Client: How does a binder grip a surface made largely of small or apolar side chains, with polar groups scattered among them? My target is a monooxygenase, and I have a 78-residue helical minibinder.

Target: MSDMLLQLNFKYNVTSAEYEGAVSPLADQFAAVPGLRWKIWMINETESEAGGIYLFEDEASLKALLESELAAGVMAHPALSDFSVKTFAVMDALTVVTRGPVG

Starting design: LEELRRELRELKRRQKRFYKKVKKRFKELRERARRGDAEGARRTAEALAQVFRNVSEAFRLMIRRTELKIAAAEAALQ

This is the structural model for those sequences.
């Protein structure tokens, strides 16, 4: 019942253009992830850091993504390192006040 | 030069670990299919095969790129 956020970030050791080219084909696969409501794709070119903020319908869907072959491929990819995986519950009332895209 | 050689060894070590994990996962999927979940195992195997293809290609390209950098550095020292 409660929405869950996944914050999954990492460093990349290729150029930012190479990173974008490598991950662009994955967008359709992430769009098909069960229980994923949306993903914000993030990049910091100065630090060569990228990743995403994911909103899931529930904790089970978030856990299923993390245990999936898709996530395993990301975590094993040789161009990526320094993975940060954090999960959060959405603070609903506060998020609504600031018009966060939840619900 | 020595930094590049260290990078190459690390890439090869990670590649070997990746292949080992993929082999283990395919074995697990064969067992799951034998237990009666053939359709679920098939779908997961298709996803795993796509992951394997993409990541193994990345390893090959990065290893070759590093090998070429090493060769260039060795030539510059001649």
């Amino acid at each position: 019942m409660s929405d869950m956020l996944l914050q999954l970030n990492f460093k990349y050791n290729v150029t930012s253009a190479e990173y974008e080219g490598a991950v662009s084909p994955l967008a359709d696969q992430f769009a098909a992830v069960p229980g994923l409501r949306w993903k914000i794709w993030m990049i910091n070119e100065t630090e060569s850091e990228a990743g995403g903020i994911y909103l899931f319908e529930d904790e089970a869907s978030l856990k299923a993504l993390l245990e999936s072959e898709l996530a395993a491929g990301v975590m094993a990819h040789p161009a990526l390192s320094d993975f940060s995986v954090k999960t959060f519950a959405v603070m609903d009332a506060l998020t609504v006040v600031t018009r966060g895209p939840v619900g | 030069l020595e930094e590049l050689r260290r990078e190459l060894r690390e890439l090869k070590r990670r590649q070997k670990r990746f292949y080992k994990k993929v082999k283990k996962r395919f074995k697990e999927l064969r067992e799951r299919a034998r237990r009666g979940d053939a359709e679920g195992a098939r779908r997961t195997a298709e996803a795993l095969a796509q992951v394997f293809r993409n990541v193994s290609e990345a390893f090959r390209l990065m290893i070759r790129r590093t090998e070429l950098k090493i060769a260039a550095a060795e030539a510059a020292l001649q």

Consultant: It has to cover apolar surface while compensating any polar groups it takes from water. All structures and binding effects here are computed, not measured. The binder's second helix lies along the target's Glu69, Gly73, His77 and Pro78, with the first helix contributing alongside. Each candidate is compared with the baseline, the best design so far.

Client: What does R14E+V51G do?

Consultant: It underperforms badly in silico, with no reliable placement on the target. The binder's Arg14 had hydrogen-bonded to the backbone of the target's His77 and Leu80, while its Val51 lay against Glu69 and Gly73. Glutamate cannot donate those bonds and glycine removes the apolar side chain, so either could be responsible.

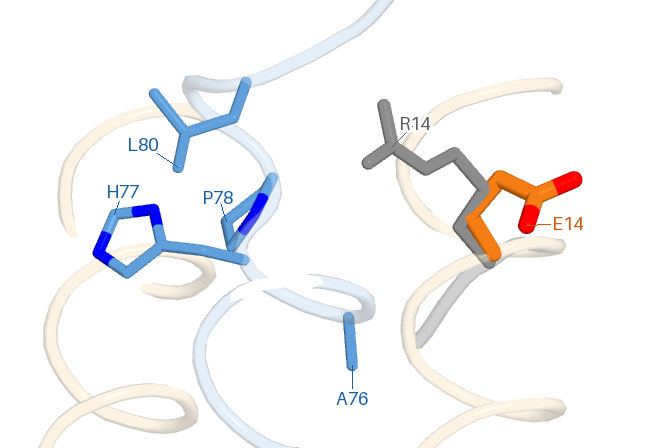
R14E is overlaid on the earlier pose near Ala76, His77, Pro78 and Leu80, with the old side chain gray, the new one orange and target residues blue. Dashes in these pictures mark polar contacts in a single prediction; the discussion ignores those that don't recur across predictions.

Client: And L48Q+Q50T?

Consultant: This underperforms in silico, and its binding mode is uncertain. Leu48 had rested against the target's Glu69, while Gln50 only grazed the target's Gln29. A more polar residue at 48 may cover the glutamate's carbon chain less well, but the mutations aren't separated.

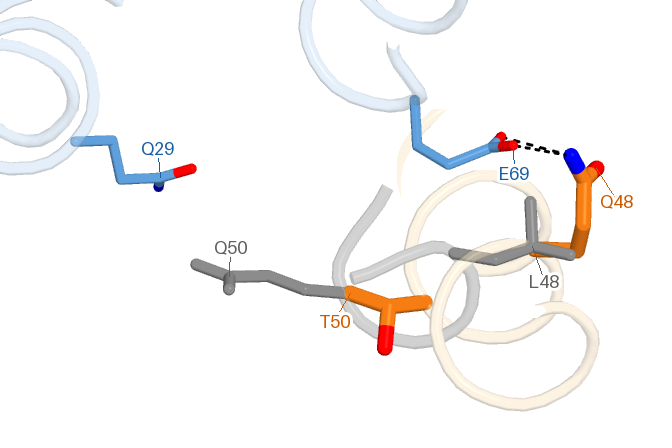
L48Q+Q50T is shown with the target's Gln29 and Glu69.

Client: What about R25F+F59L?

Consultant: The candidate underperforms by a wide margin in silico and finds no convincing pose. Phenylalanine cannot keep Arg25's salt bridge to the target's Glu69, and leucine replaces the ring that met the target's Pro78. Both are plausible costs.

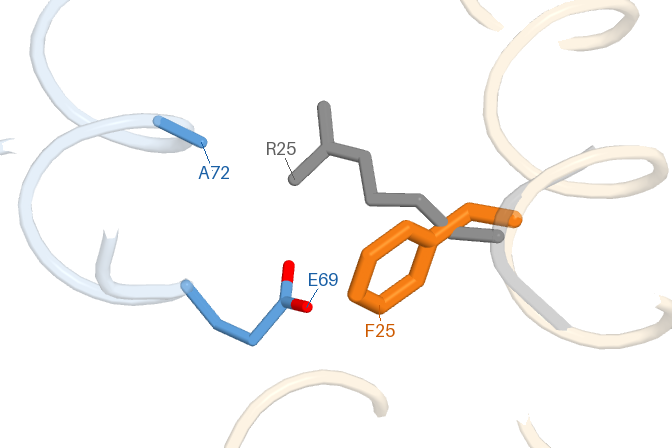
R25F is overlaid on the earlier pose near the target's Glu69 and Ala72.

Client: How does F18L+F59G fare?

Consultant: In silico it underperforms heavily, leaving the docking unresolved. The binder's Phe18 had touched the target's Ala76, and Phe59 its Pro78. Both rings go, and glycine may also loosen the helix.

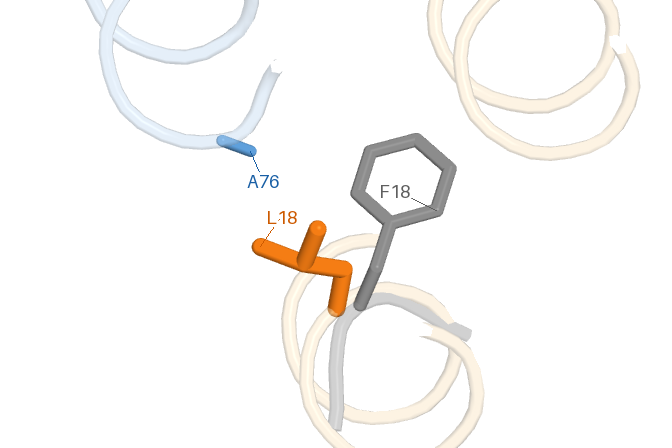
F18L is overlaid on the earlier pose beside the target's Ala76.

Client: What happens with V55L+R65Y?

Consultant: It underperforms sharply in silico, with no trustworthy pose. Val55 had sat against the target's Gly73 and His77, where leucine may be too long. Tyrosine also lacks the charge behind Arg65's salt bridge to the target's Glu18.

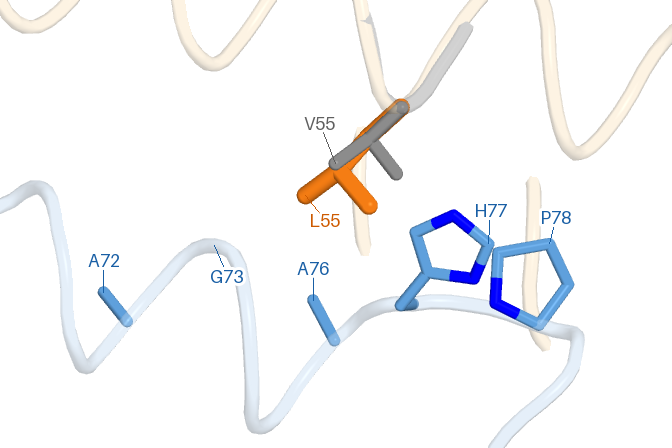
V55L is overlaid on the earlier pose near the target's Gly73, Ala76, His77 and Pro78.

Client: And N54F?

Consultant: N54F outperforms in silico and becomes the baseline. Asn54, on the second helix, had no lasting contact. Phenylalanine reaches the target's Ala22, Val23, Leu26, Val74 and His77, and position 54 gains a backbone hydrogen bond with His77. Burying a ring in this largely apolar pocket probably explains the gain.

Nearby, the binder's Val51 picks up Leu70, Gln50 settles against Gln29, and Arg25 lies closer along Glu69. Arg14 loses its bond to His77, Phe18 leaves Ala76, and Ala47 eases off Glu69.

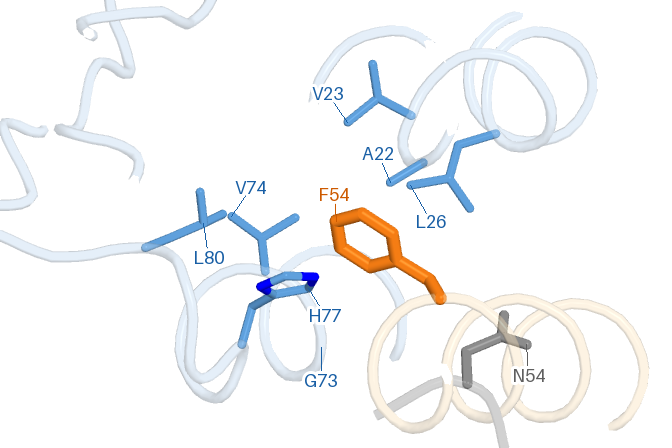
N54F is shown among the target's Ala22, Val23, Leu26, Val74 and His77.

Client: What comes of Q50I+L61F?

Consultant: The pair outperforms in silico, so both are carried forward. The partners stay the same: the target's Gln29 for position 50, and its Val14 and Glu18 for 61. The new side chains may cover them better, though neither can be credited alone. Val51 loses contact with Gly73, and Val55 with His77.

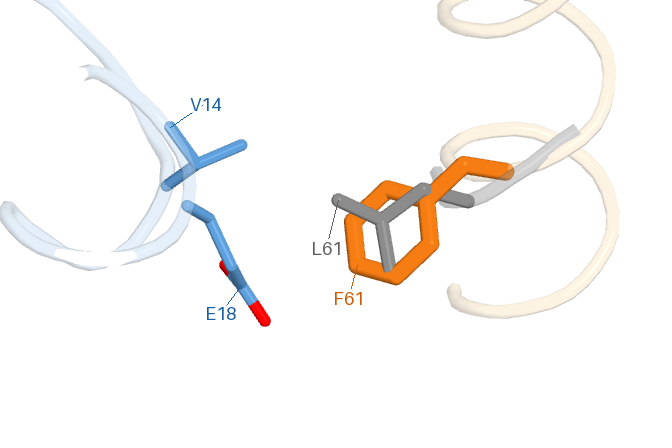
L61F is shown beside the target's Val14 and Glu18.

Client: Does V51I change anything?

Consultant: It ties in silico, so valine stays. Isoleucine keeps the target's Leu70 and adds Gly73, but the binder's Leu48 loses Glu69. Those changes may cancel.

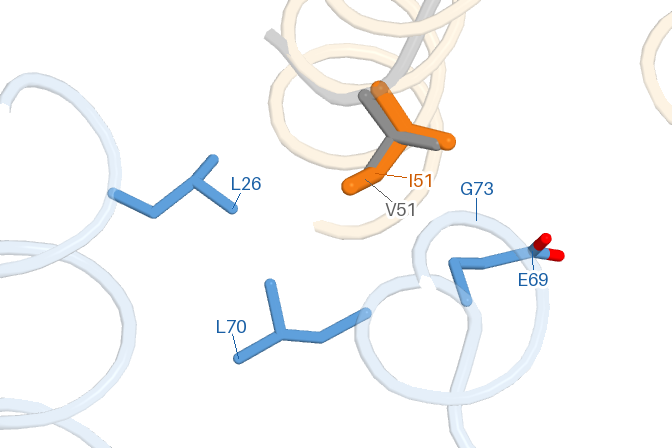
V51I is shown with the target's Leu26, Glu69, Leu70 and Gly73.

Client: How about R14K+F61A?

Consultant: That underperforms severely in silico. In this baseline, Arg14 bonds to the backbone of the target's Ala76 and leans on Pro78, while Phe61 covers Val14 and Glu18. Neither replacement keeps a stable contact. Lysine preserves the charge without arginine's broad hydrogen-bonding group, and alanine has little reach, but their shares of the loss are unknown.

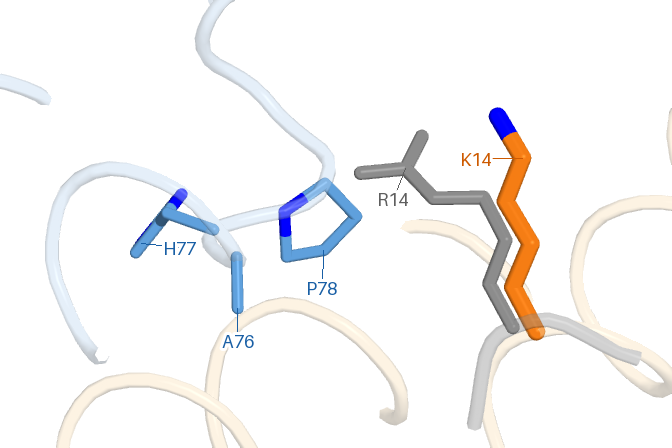
R14K is shown near the target's Ala76, His77 and Pro78.

Client: And R65W?

Consultant: In silico, it underperforms by a large margin. Arg65 at this stage hydrogen-bonds to the backbone of the target's Asn13, whereas tryptophan finds no consistent partner. Phe61 also loses Val14, although Val55 regains His77. This loop seems to suit a long, flexible donor better than a rigid ring.

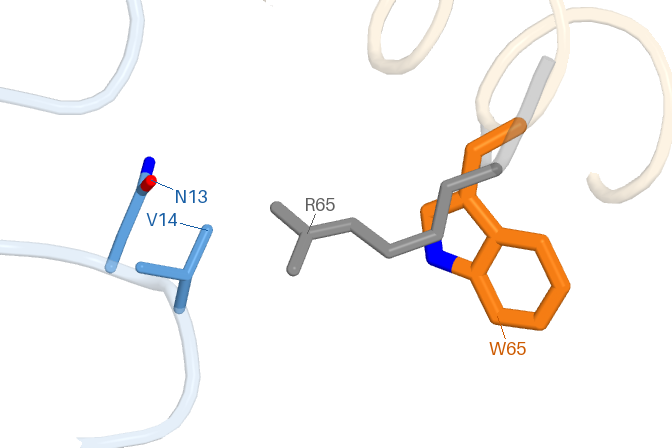
R65W is shown beside the target's Asn13 and Val14.

Client: What does A58G do?

Consultant: It outperforms in silico and joins the baseline. Ala58 had pressed against the target's His77 and Pro78, which glycine merely brushes. However, Phe54 gains Gly73, and Val55 gains Ala76 and His77. Removing the methyl may let the helix settle closer, outweighing glycine's usual cost to helix stability.

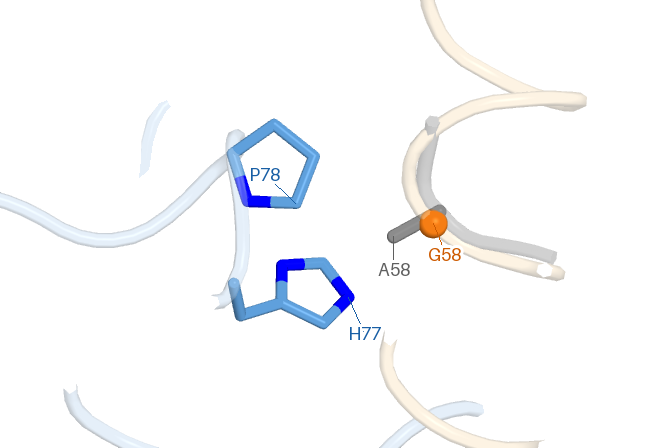
A58G is shown against the target's His77 and Pro78.

Client: What about V51I on this baseline?

Consultant: It draws level in silico and is not kept. Valine touches the target's Glu69 and Leu70, while isoleucine touches Leu70 and Gly73. The extra carbon apparently just shifts the contact.

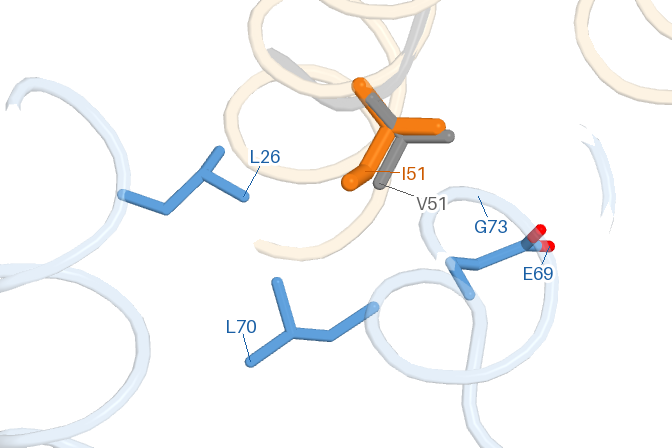
V51I is shown among the target's Leu26, Glu69, Leu70 and Gly73.

Client: And F54Y?

Consultant: Tyrosine underperforms in silico. It retains the target's Ala22, Leu26, Gly73 and His77 but loses Val23. Its hydroxyl gains no hydrogen bond, so it probably brings a polar group into the pocket without compensation.

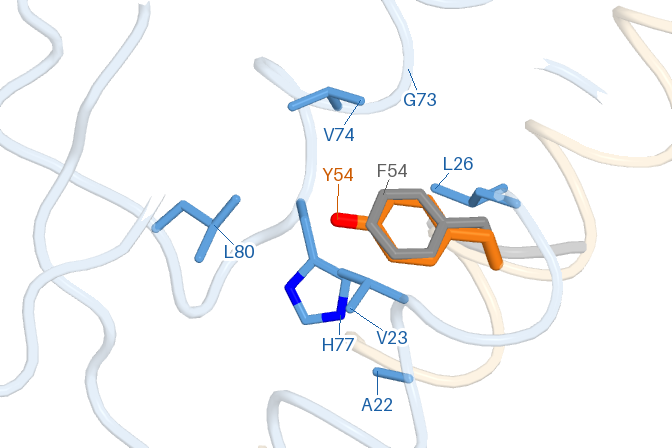
F54Y is shown among the target's Ala22, Val23, Leu26, Gly73 and His77.

Client: How does A47D fare?

Consultant: The result is essentially unchanged in silico, and alanine stays. Ala47 only skims the target's Gln29 and Glu69, while aspartate hydrogen-bonds to Gln29. A bond at the rim competes with water, which may explain why it adds so little.

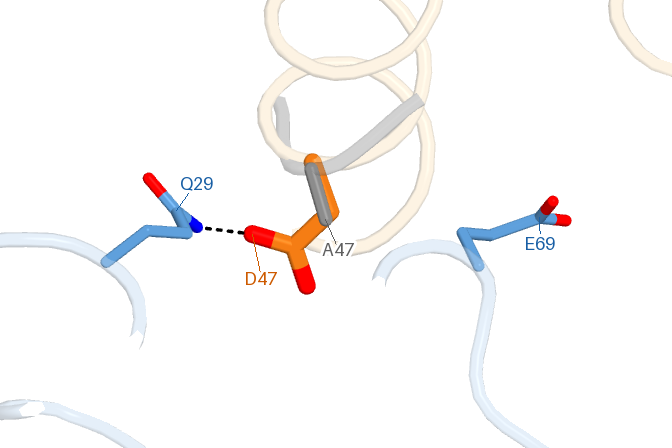
A47D is shown with the target's Gln29 and Glu69.

Client: What about F59M+F61H?

Consultant: It roughly matches the baseline in silico and is not adopted. Methionine keeps Phe59's contact with the target's Pro78, but histidine only grazes Val14 and Glu18, which Phe61 covered. Arg14 regains its bond to Ala76, while Val51 loses Glu69 and Val55 loses Ala76 and His77. The contacts don't readily explain the tie.

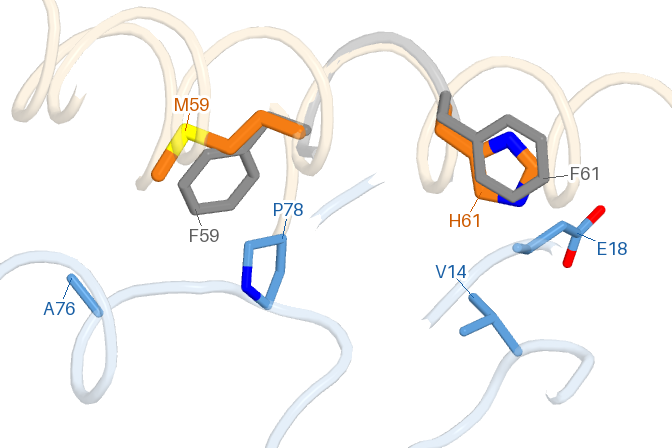
F59M+F61H is shown with the target's Val14, Glu18, Ala76 and Pro78.

Client: And V51H+G58V?

Consultant: This candidate underperforms drastically in silico, with no dependable pose. Histidine puts a polar ring where Val51 met the target's Glu69 and Leu70, and valine adds bulk where Gly58 skimmed His77 and Pro78. Crowding at either spot could be the cause.

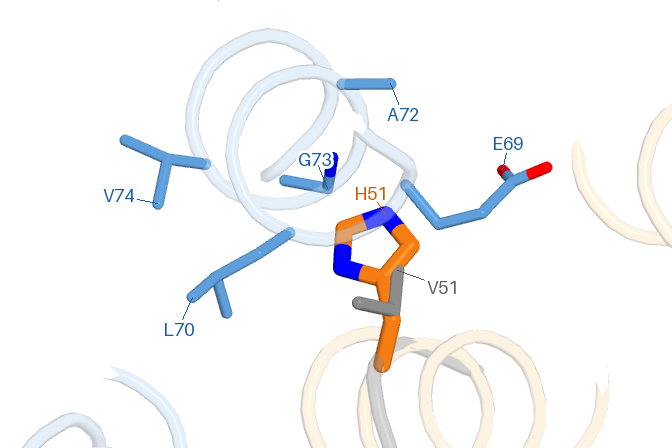
V51H is overlaid on the earlier pose near the target's Glu69, Leu70 and Gly73.

Client: What comes of A47R+I50V?

Consultant: Together they outperform in silico and form the new baseline. Arg47 only brushes the target's Gln29, and Val50 keeps isoleucine's contact with that residue. Arg14 recovers its bond to Ala76, while Val51 loses Glu69 and Val55 loses His77. These shifts offer no clear explanation, and neither mutation is isolated.

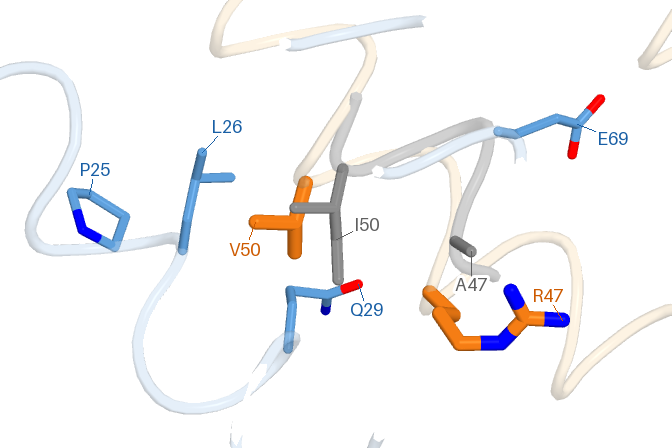
A47R+I50V is shown with the target's Pro25, Leu26, Gln29 and Glu69.

Client: And F54N?

Consultant: It underperforms in silico. Asparagine hydrogen-bonds to the backbone of the target's Ala22 and touches Leu26, but gives up the ring's contacts with Val23, Gly73 and His77. Arg14 and Val55 both lose Ala76, although Phe18 gains it and Val55 regains His77. The polar bond seems a poor trade for filling the pocket.

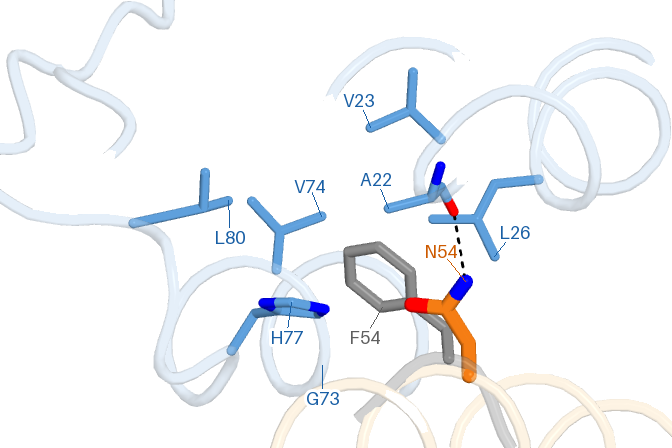
F54N is shown among the target's Ala22, Val23, Leu26, Gly73 and His77.

Client: Which design comes out best?

Consultant: The one carrying A47R+Q50V+N54F+A58G+L61F. It far outperforms the starting design in silico and has a confidently predicted interface.

Final design: LEELRRELRELKRRQKRFYKKVKKRFKELRERARRGDAEGARRTAERLAVVFRFVSEGFRFMIRRTELKIAAAEAALQ

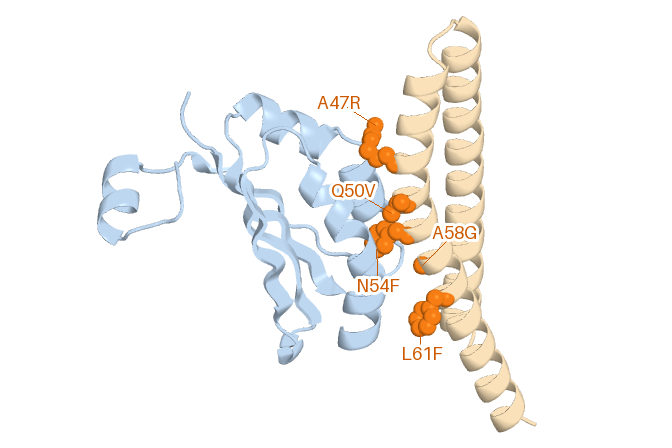
The final complex is shown with the target pale blue, the binder pale orange and side chains that differ from the start as orange spheres.

Client: So what does this target want from a binder?

Consultant: The predictions favor phenylalanine at binder position 54, in the pocket formed by the target's Ala22, Val23, Leu26, Gly73 and His77. They also favor glycine at 58 opposite His77 and Pro78, and arginine at 65 reaching the Asn13 backbone. Single mutations support each of these choices.

Around them, the modelled interface uses apolar binder residues: Leu48 against Glu69, Val50 against Gln29, valine or isoleucine at 51 against Leu70, and Val55 against Gly73 and Ala76. Phe59 and Met62 cover Pro78, and Phe61 covers Val14 and Glu18, though methionine at 59 with histidine at 61 is tolerated. Arg14 bonds to the Ala76 backbone and Arg25 pairs with Glu69. Both look worth keeping, though each is only changed alongside another mutation.

The predictions disfavor tyrosine or asparagine at 54, tryptophan at 65 and, less certainly, added bulk at 55 or 58. An extra hydrogen bond at the rim brings no predicted gain by itself.